# Substitutions at the interface of a minibinder and a RidA family protein

The starting design is a 91-residue helical minibinder set against a RidA family protein from Enterobacteriaceae.

Target sequence: MTREVLPAPLPDPAQPFSWITRGAGLLFTGHGPVRADGTLETGSSEKQIALTLSNLRDTLQAAGSNCDRVLQMTVWLCRVEDVPLLDRLYRQFFSAPWPNRATVIVERLVADGMNIEIAATALAGEQ

Starting design: GLVEKLKKAKTVDEYTNIVFDALEDENLSEEEKKEIAQIFYDFFMSEEGAEVVKKFKGSEKEMDALFLVVASYNKDLDAKDMKETYKEIVK

Predicted starting complex, target first:
Amino acid sequence: MTREVLPAPLPDPAQPFSWITRGAGLLFTGHGPVRADGTLETGSSEKQIALTLSNLRDTLQAAGSNCDRVLQMTVWLCRVEDVPLLDRLYRQFFSAPWPNRATVIVERLVADGMNIEIAATALAGEQ
Amino acid sequence: GLVEKLKKAKTVDEYTNIVFDALEDENLSEEEKKEIAQIFYDFFMSEEGAEVVKKFKGSEKEMDALFLVVASYNKDLDAKDMKETYKEIVK
């Protein structure tokens, strides 16, 4: 079996990972608050959360999938205060029946000022 | 007020941060934040609002993030409709 890397509507990462891969009928993808130019948004948590969720949505759509096909995700936040902000914005991308989700508070993420990261597994598109 | 600041914004970051800062005021009730979202929407959809946004061609991702946040405070507003309107304005 060979992992298949799919194109994403973001500049290639500067670090050694892919935005999205496909295998066994599934998509595996991870996202942070990356701007269109590939730089990191470090402003308010609401701005970071909205951008991260839209990156997830846009990457799934480019792969022929969508948010309704997400099976499971993990959300890392640096601040517990951001959980209500996440859930308010999250409802614009997901609806019941909800995907499986774990939400974890961490001391810090990989970059200074980064407040959110999401990893998700979704059903691949039928193409 | 909010609208007067938006008229003067020279960059998309200034424009969007004006709204984010207004919505981040922890002394405001949820109803007051809903009203701020409505005030933004009414200006954005106006002829004057469209003229301001024309200066921000190529900023779709930044504006989409703003629309998502605005819509999260006011269920009567639709981020997709605002995004499509933005695309038409800068076309």

Every structure here, and every gain, loss or lack of change in binding, is estimated by computation and has not been measured.

Binder helix 5 lies across two target helices. At one end, its K61 reaches target A36, L51, N55 and D58, while its D64 forms a salt bridge with target R57. Further along, binder L68, V69 and S72 cover target A50, L89, F93 and their neighbours, and binder Y73 hydrogen-bonds to target E46 and R88. On binder helix 2, D13, N17 and F20 gather around target K47, and E24 hydrogen-bonds to target S44. This design is the current lead until another surpasses it. Substitutions always refer to the binder.

## Design 1: S72D+Y73W

With S72D+Y73W, predicted affinity falls sharply. On helix 5, D72 adds a salt bridge to target R88, while W73 keeps a hydrogen bond to target E46 but loses the one to R88. The cost may come from placing a carboxylate against nonpolar target L89, from fitting the larger indole, or from both.

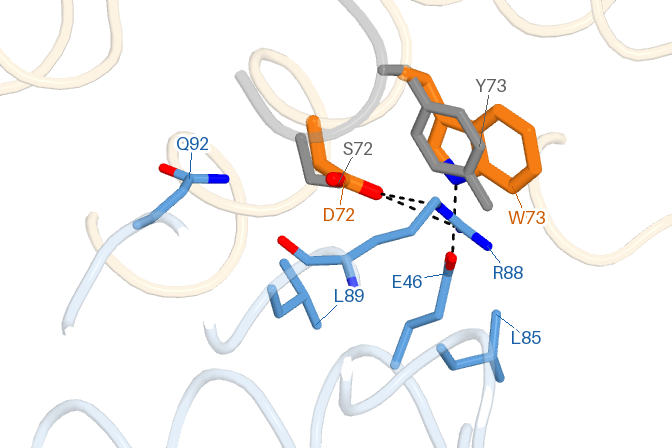
S72D+Y73W near target E46, R88 and L89, with old side chains in gray, new ones in orange and target residues in blue. The close-ups each come from a single predicted structure, whose polar contacts are dashed; the description keeps to bonds found in a majority of the models.

## Design 2: E24R+D64S

E24R+D64S is predicted to weaken binding. On helix 2, R24 turns a like-charge approach to target E46 into a salt bridge. On helix 5, however, S64 gives up the bridge to target R57, and binder K61 loses its own to target D58. These losses plausibly outweigh the new pairing.

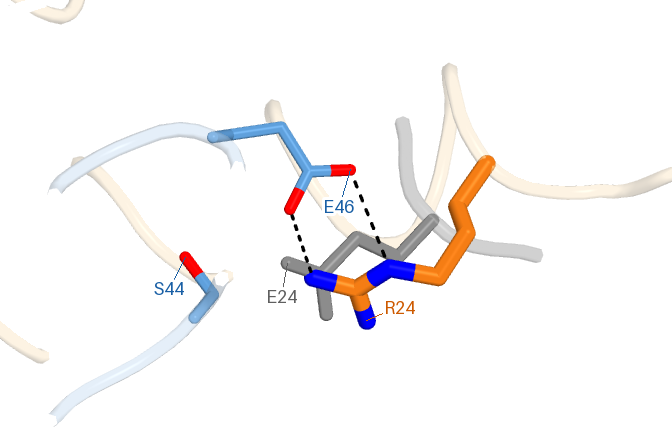
E24R beside target S44 and E46.

## Design 3: L68S+S72I

The L68S+S72I design is a much poorer predicted binder. Binder L68 rests against target A50, Q92 and F93, whereas the small, polar serine only grazes this area. I72 retains contact with target R88 and L89. Lost nonpolar coverage is a likely cause, although branched isoleucine may also fit badly.

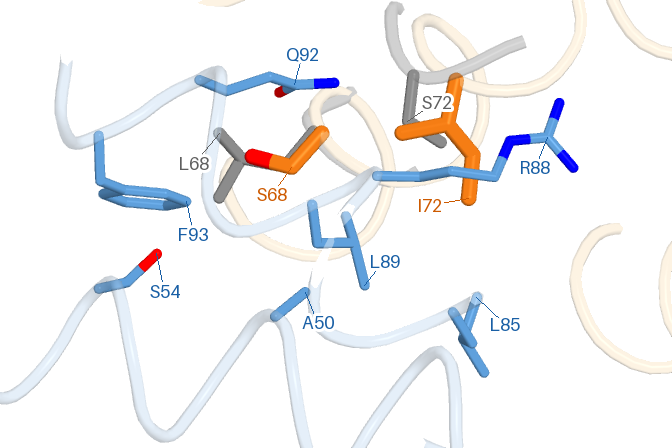
L68S+S72I facing target A50, R88, L89, Q92 and F93.

## Design 4: K61R+S72T

K61R+S72T is expected to reduce affinity greatly. The binder can no longer be placed reliably, so its new contacts are unknown. In the current lead, K61 lies along target A36 and L51 and bonds to target N55 and D58. Arginine keeps the charge but broadens the tip, and threonine adds a branch near target L89. Even conservative substitutions change shape.

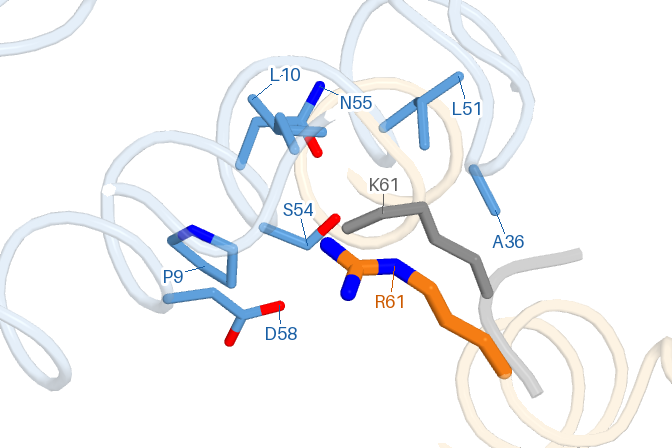
K61R, overlaid on the earlier design's pose, among target A36, L51, N55 and D58.

## Design 5: F20Y+L68M

Predicted affinity rises with F20Y+L68M. On helix 2, Y20 keeps the ring against target K47 and adds a hydroxyl. M68 stays on target Q92 and F93 but gives up the backbone hydrogen bond to Q92 and the contact with target A50. Binder A65 now meets A50, and binder S72 reaches Q92. Flexible methionine may let helix 5 settle better, but the two effects cannot be separated. Both substitutions pass into the current lead.

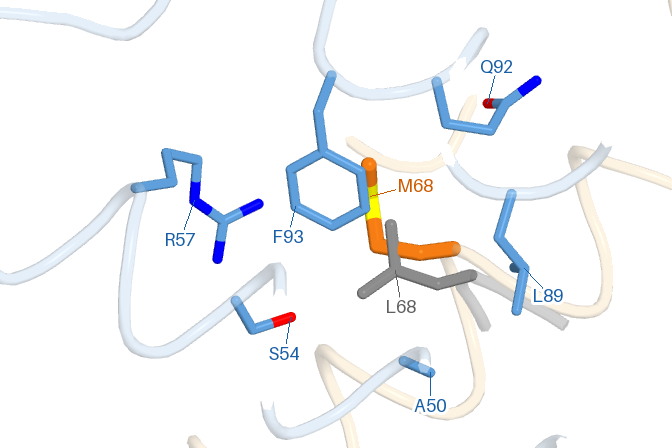
L68M near target A50, Q92 and F93.

## Design 6: E24R+S72N

E24R+S72N is predicted to weaken binding severely. No dependable bound arrangement emerges to explain why. The pair replaces the glutamate bonded to target S44 and enlarges a serine tucked against target R88, L89 and Q92, where crowding is possible.

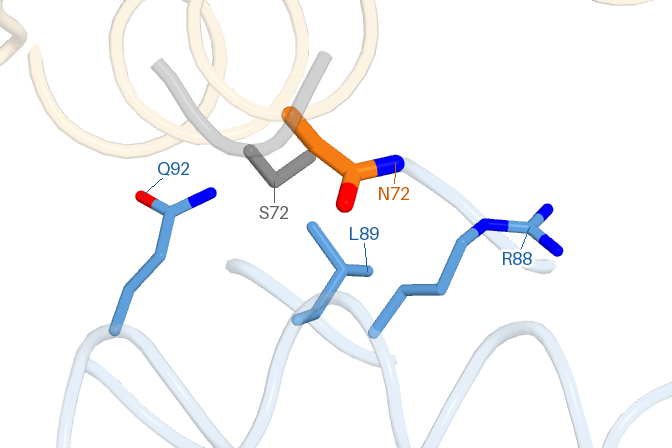
S72N beside target R88, L89 and Q92.

## Design 7: S72P+Y73N

For S72P+Y73N, predicted affinity falls steeply. The binder's position is uncertain, leaving only general chemistry as a guide. Proline lacks the backbone NH used in helical hydrogen bonds and may distort helix 5. Asparagine is probably too short to span target E46 and R88 as tyrosine does.

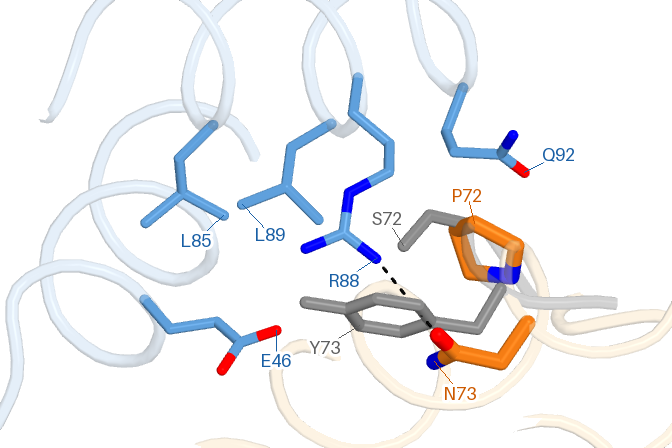
S72P+Y73N with target E46, R88, L89 and Q92.

## Design 8: T16V+Y73R

T16V+Y73R gives a better predicted binder. R73 trades tyrosine's hydrogen bonds for a salt bridge with target E46 and still lies against target R88, despite their like charges. Binder E24 loses its hydrogen bond to target S44 but also its unfavourable approach to E46. V16, like threonine, only brushes target K47, though it could affect helix 2 itself. Either substitution may be responsible, and both join the current lead.

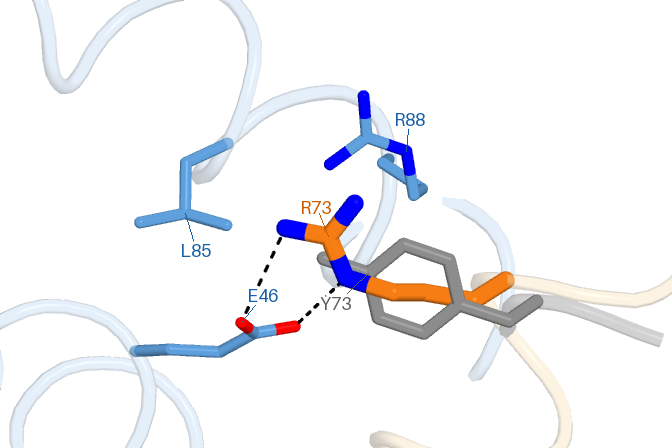
Y73R near target E46, L85 and R88.

## Design 9: Y20D+E24D

Y20D+E24D is expected to reduce affinity substantially. The ring that covers target E46 and K47 becomes a short acid, which hydrogen-bonds to target S44 but sits near negatively charged E46. D24 hardly reaches S44, and binder D13 loses its salt bridge to K47. Repulsion and lost aromatic surface probably both matter.

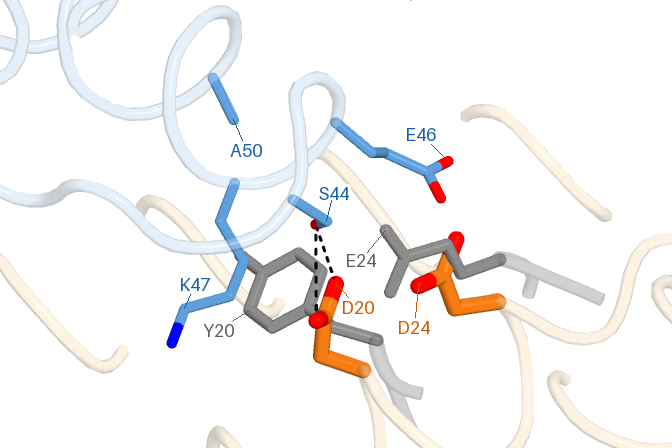
Y20D+E24D facing target S44, E46 and K47.

## Design 10: L23K+A65N

L23K+A65N leaves predicted affinity about the same. On helix 2, L23 only skims target E46, and K23 finds no lasting partner. On helix 5, N65 keeps contact with target A50 and adds a hydrogen bond to target S54, but binder K61 leaves target A36 and L51. Gains and losses may cancel, and the current lead stays.

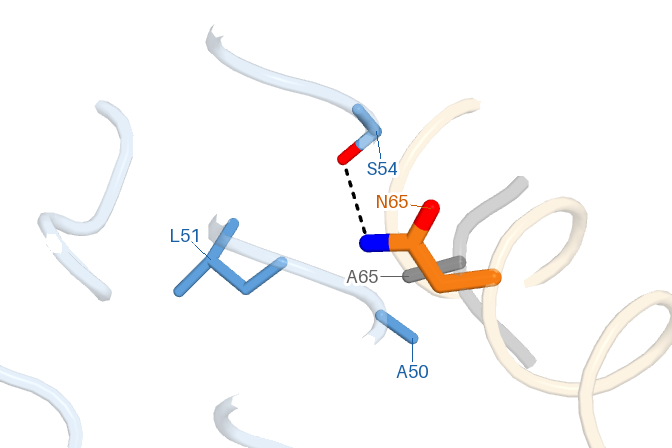
A65N beside target A50, L51 and S54.

## Design 11: L23F+R73Y

The L23F+R73Y design is a comparable predicted binder and is not carried forward. F23 remains at the fringe of target E46. Y73 replaces the salt bridge to E46 with a hydrogen bond and lays its ring against that residue and target R88. Tyrosine thus seems workable here, which cautions against crediting design 8 to arginine alone.

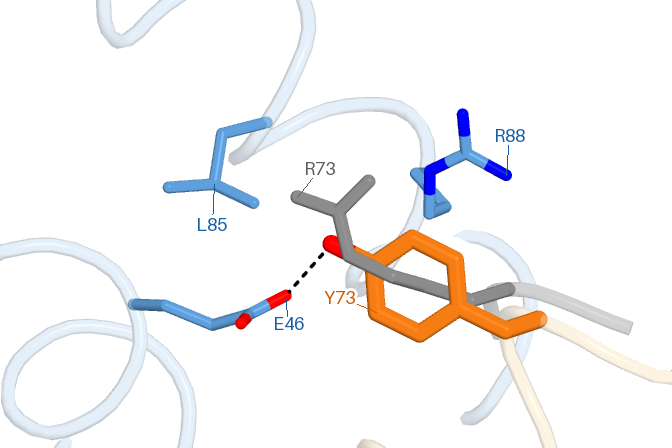
R73Y near target E46, L85 and R88.

## Design 12: N17D+R73Q

With N17D+R73Q, predicted affinity falls a long way. On helix 2, D17 converts a hydrogen bond with target K47 into a salt bridge, but binder D13 loses its bridge to the same lysine, suggesting competition. The shorter, neutral Q73 makes only faint contact with target E46 and R88, which may loosen that end of helix 5.

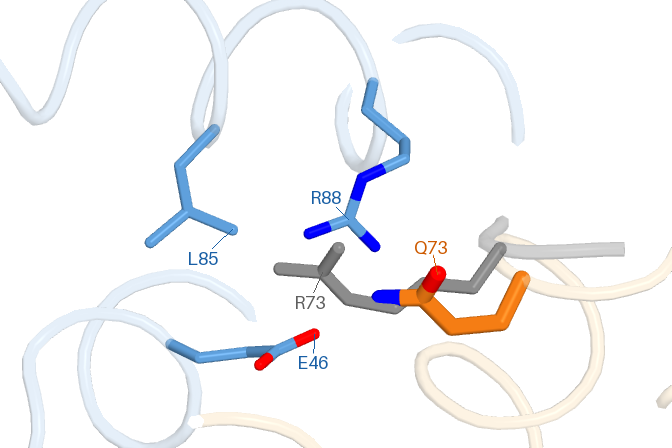
R73Q with target E46, L85 and R88.

## Design 13: E24D+V69Y

E24D+V69Y yields a far poorer predicted binder. The modelled complex is too uncertain to supply contacts. In the current lead, V69 on helix 5 fits against target E46 and L89, where a tyrosine ring may lack room. Shortening E24 could also withdraw it from target S44.

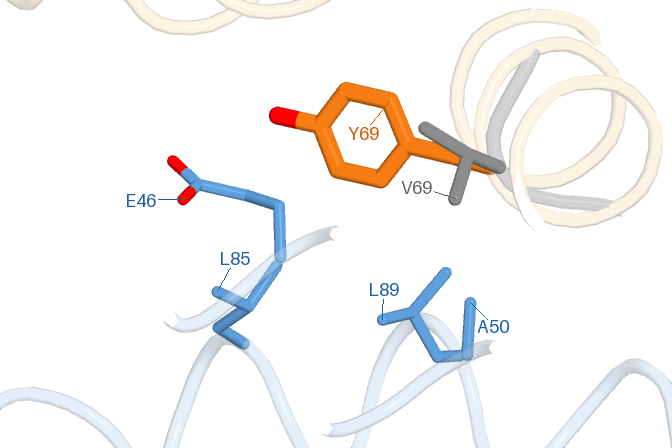
V69Y among target E46, A50, L85 and L89.

## Design 14: E24S+D64N

E24S+D64N is predicted to weaken binding greatly. No trustworthy placement is found. Serine shortens the side chain facing target S44, while asparagine keeps roughly the shape of D64 but removes the charge that pairs with target R57. With design 2, this suggests that the charge matters, though both designs also alter binder position 24.

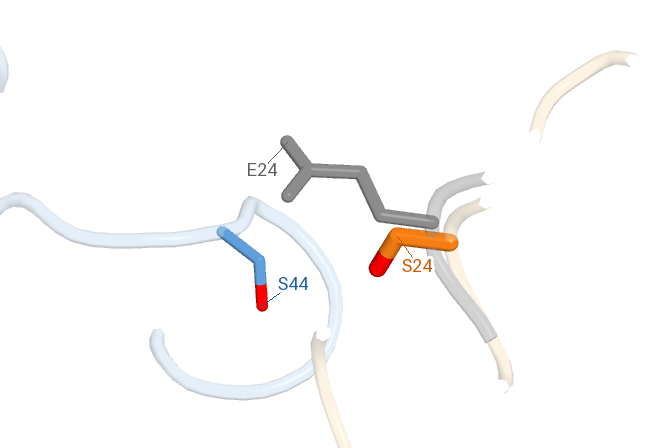
E24S, overlaid on the earlier design's pose, beside target S44.

## Design 15: Y20F+R73Y

Predicted affinity falls sharply with Y20F+R73Y. F20 keeps contact with target K47 but not target E46, and binder D13 loses its salt bridge to K47. Y73 hydrogen-bonds to target E46 and R88. Because R73Y is tolerated in design 11, suspicion falls on the missing hydroxyl at binder position 20. The comparison is imperfect, since design 11 also carries L23F.

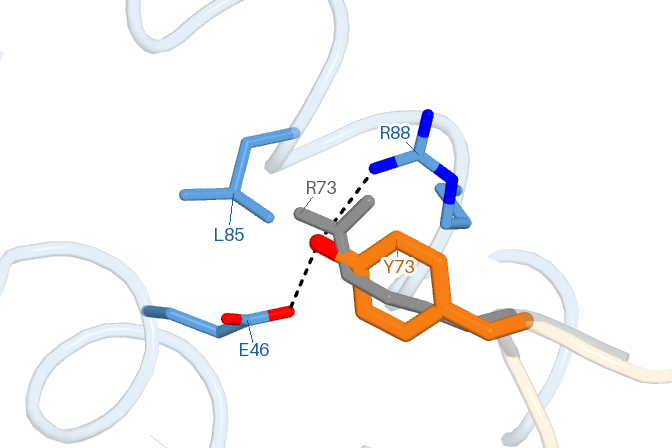
R73Y facing target E46, L85 and R88.

## Design 16: L23Q+E30Y

L23Q+E30Y is expected to reduce affinity. Q23 stays as peripheral to target E46 as leucine, and on helix 3, Y30 loses glutamate's glancing contact with target R88. Binder E24 gains a hydrogen bond to the backbone of E46 but comes near its negative charge. These contacts offer no clear explanation.

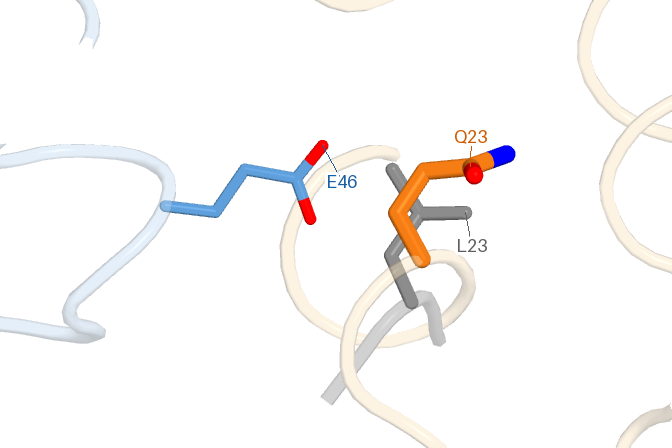
L23Q beside target E46.

## Design 17: A65I+S72Q

The A65I+S72Q design is a much poorer predicted binder. Its bound geometry is unresolved. Both substitutions enlarge small helix 5 residues that sit directly against the target, A65 on target A50 and S72 on target R88, L89 and Q92. The extra bulk may hold the helix off the surface.

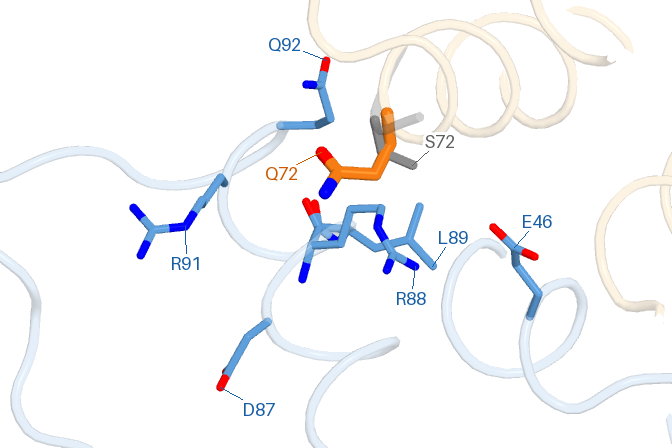
S72Q, overlaid on the earlier design's pose, near target R88, L89 and Q92.

## The final design and what the target favours

The best design overall is design 8, which carries T16V+F20Y+L68M+Y73R. It is a far better predicted binder than the starting design, and its interface is modelled with confidence.

Final sequence: GLVEKLKKAKTVDEYVNIVYDALEDENLSEEEKKEIAQIFYDFFMSEEGAEVVKKFKGSEKEMDALFMVVASRNKDLDAKDMKETYKEIVK

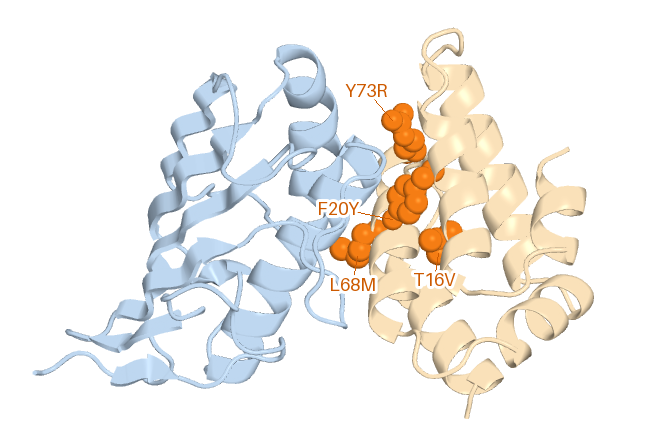
The final complex, with the target in pale blue, the binder in pale orange and side chains that differ from the start as orange spheres.

Because substitutions come in pairs, preferences at single positions are inferences. Along binder helix 5, the predictions favour a largely nonpolar middle with polar ends. At one end, K61 and D64 complement target D58 and R57. In the middle, position 68 suits a sizeable hydrophobic side chain such as methionine against target Q92 and F93, flanked by compact residues: alanine or possibly asparagine at 65, valine at 69 and serine at 72. At the other end, position 73 suits arginine or tyrosine, which can reach both target E46 and R88.

On binder helix 2, the predictions favour D13 and N17 around target K47, with tyrosine at 20 covering target E46 and K47.

They disfavour designs that put an acid at binder position 20, neutralize 64, place short polar residues at 68 or 73, or enlarge 69. Every design that replaces S72 is a far poorer predicted binder. A new salt bridge is also no guarantee of higher predicted affinity, especially when an existing one is lost.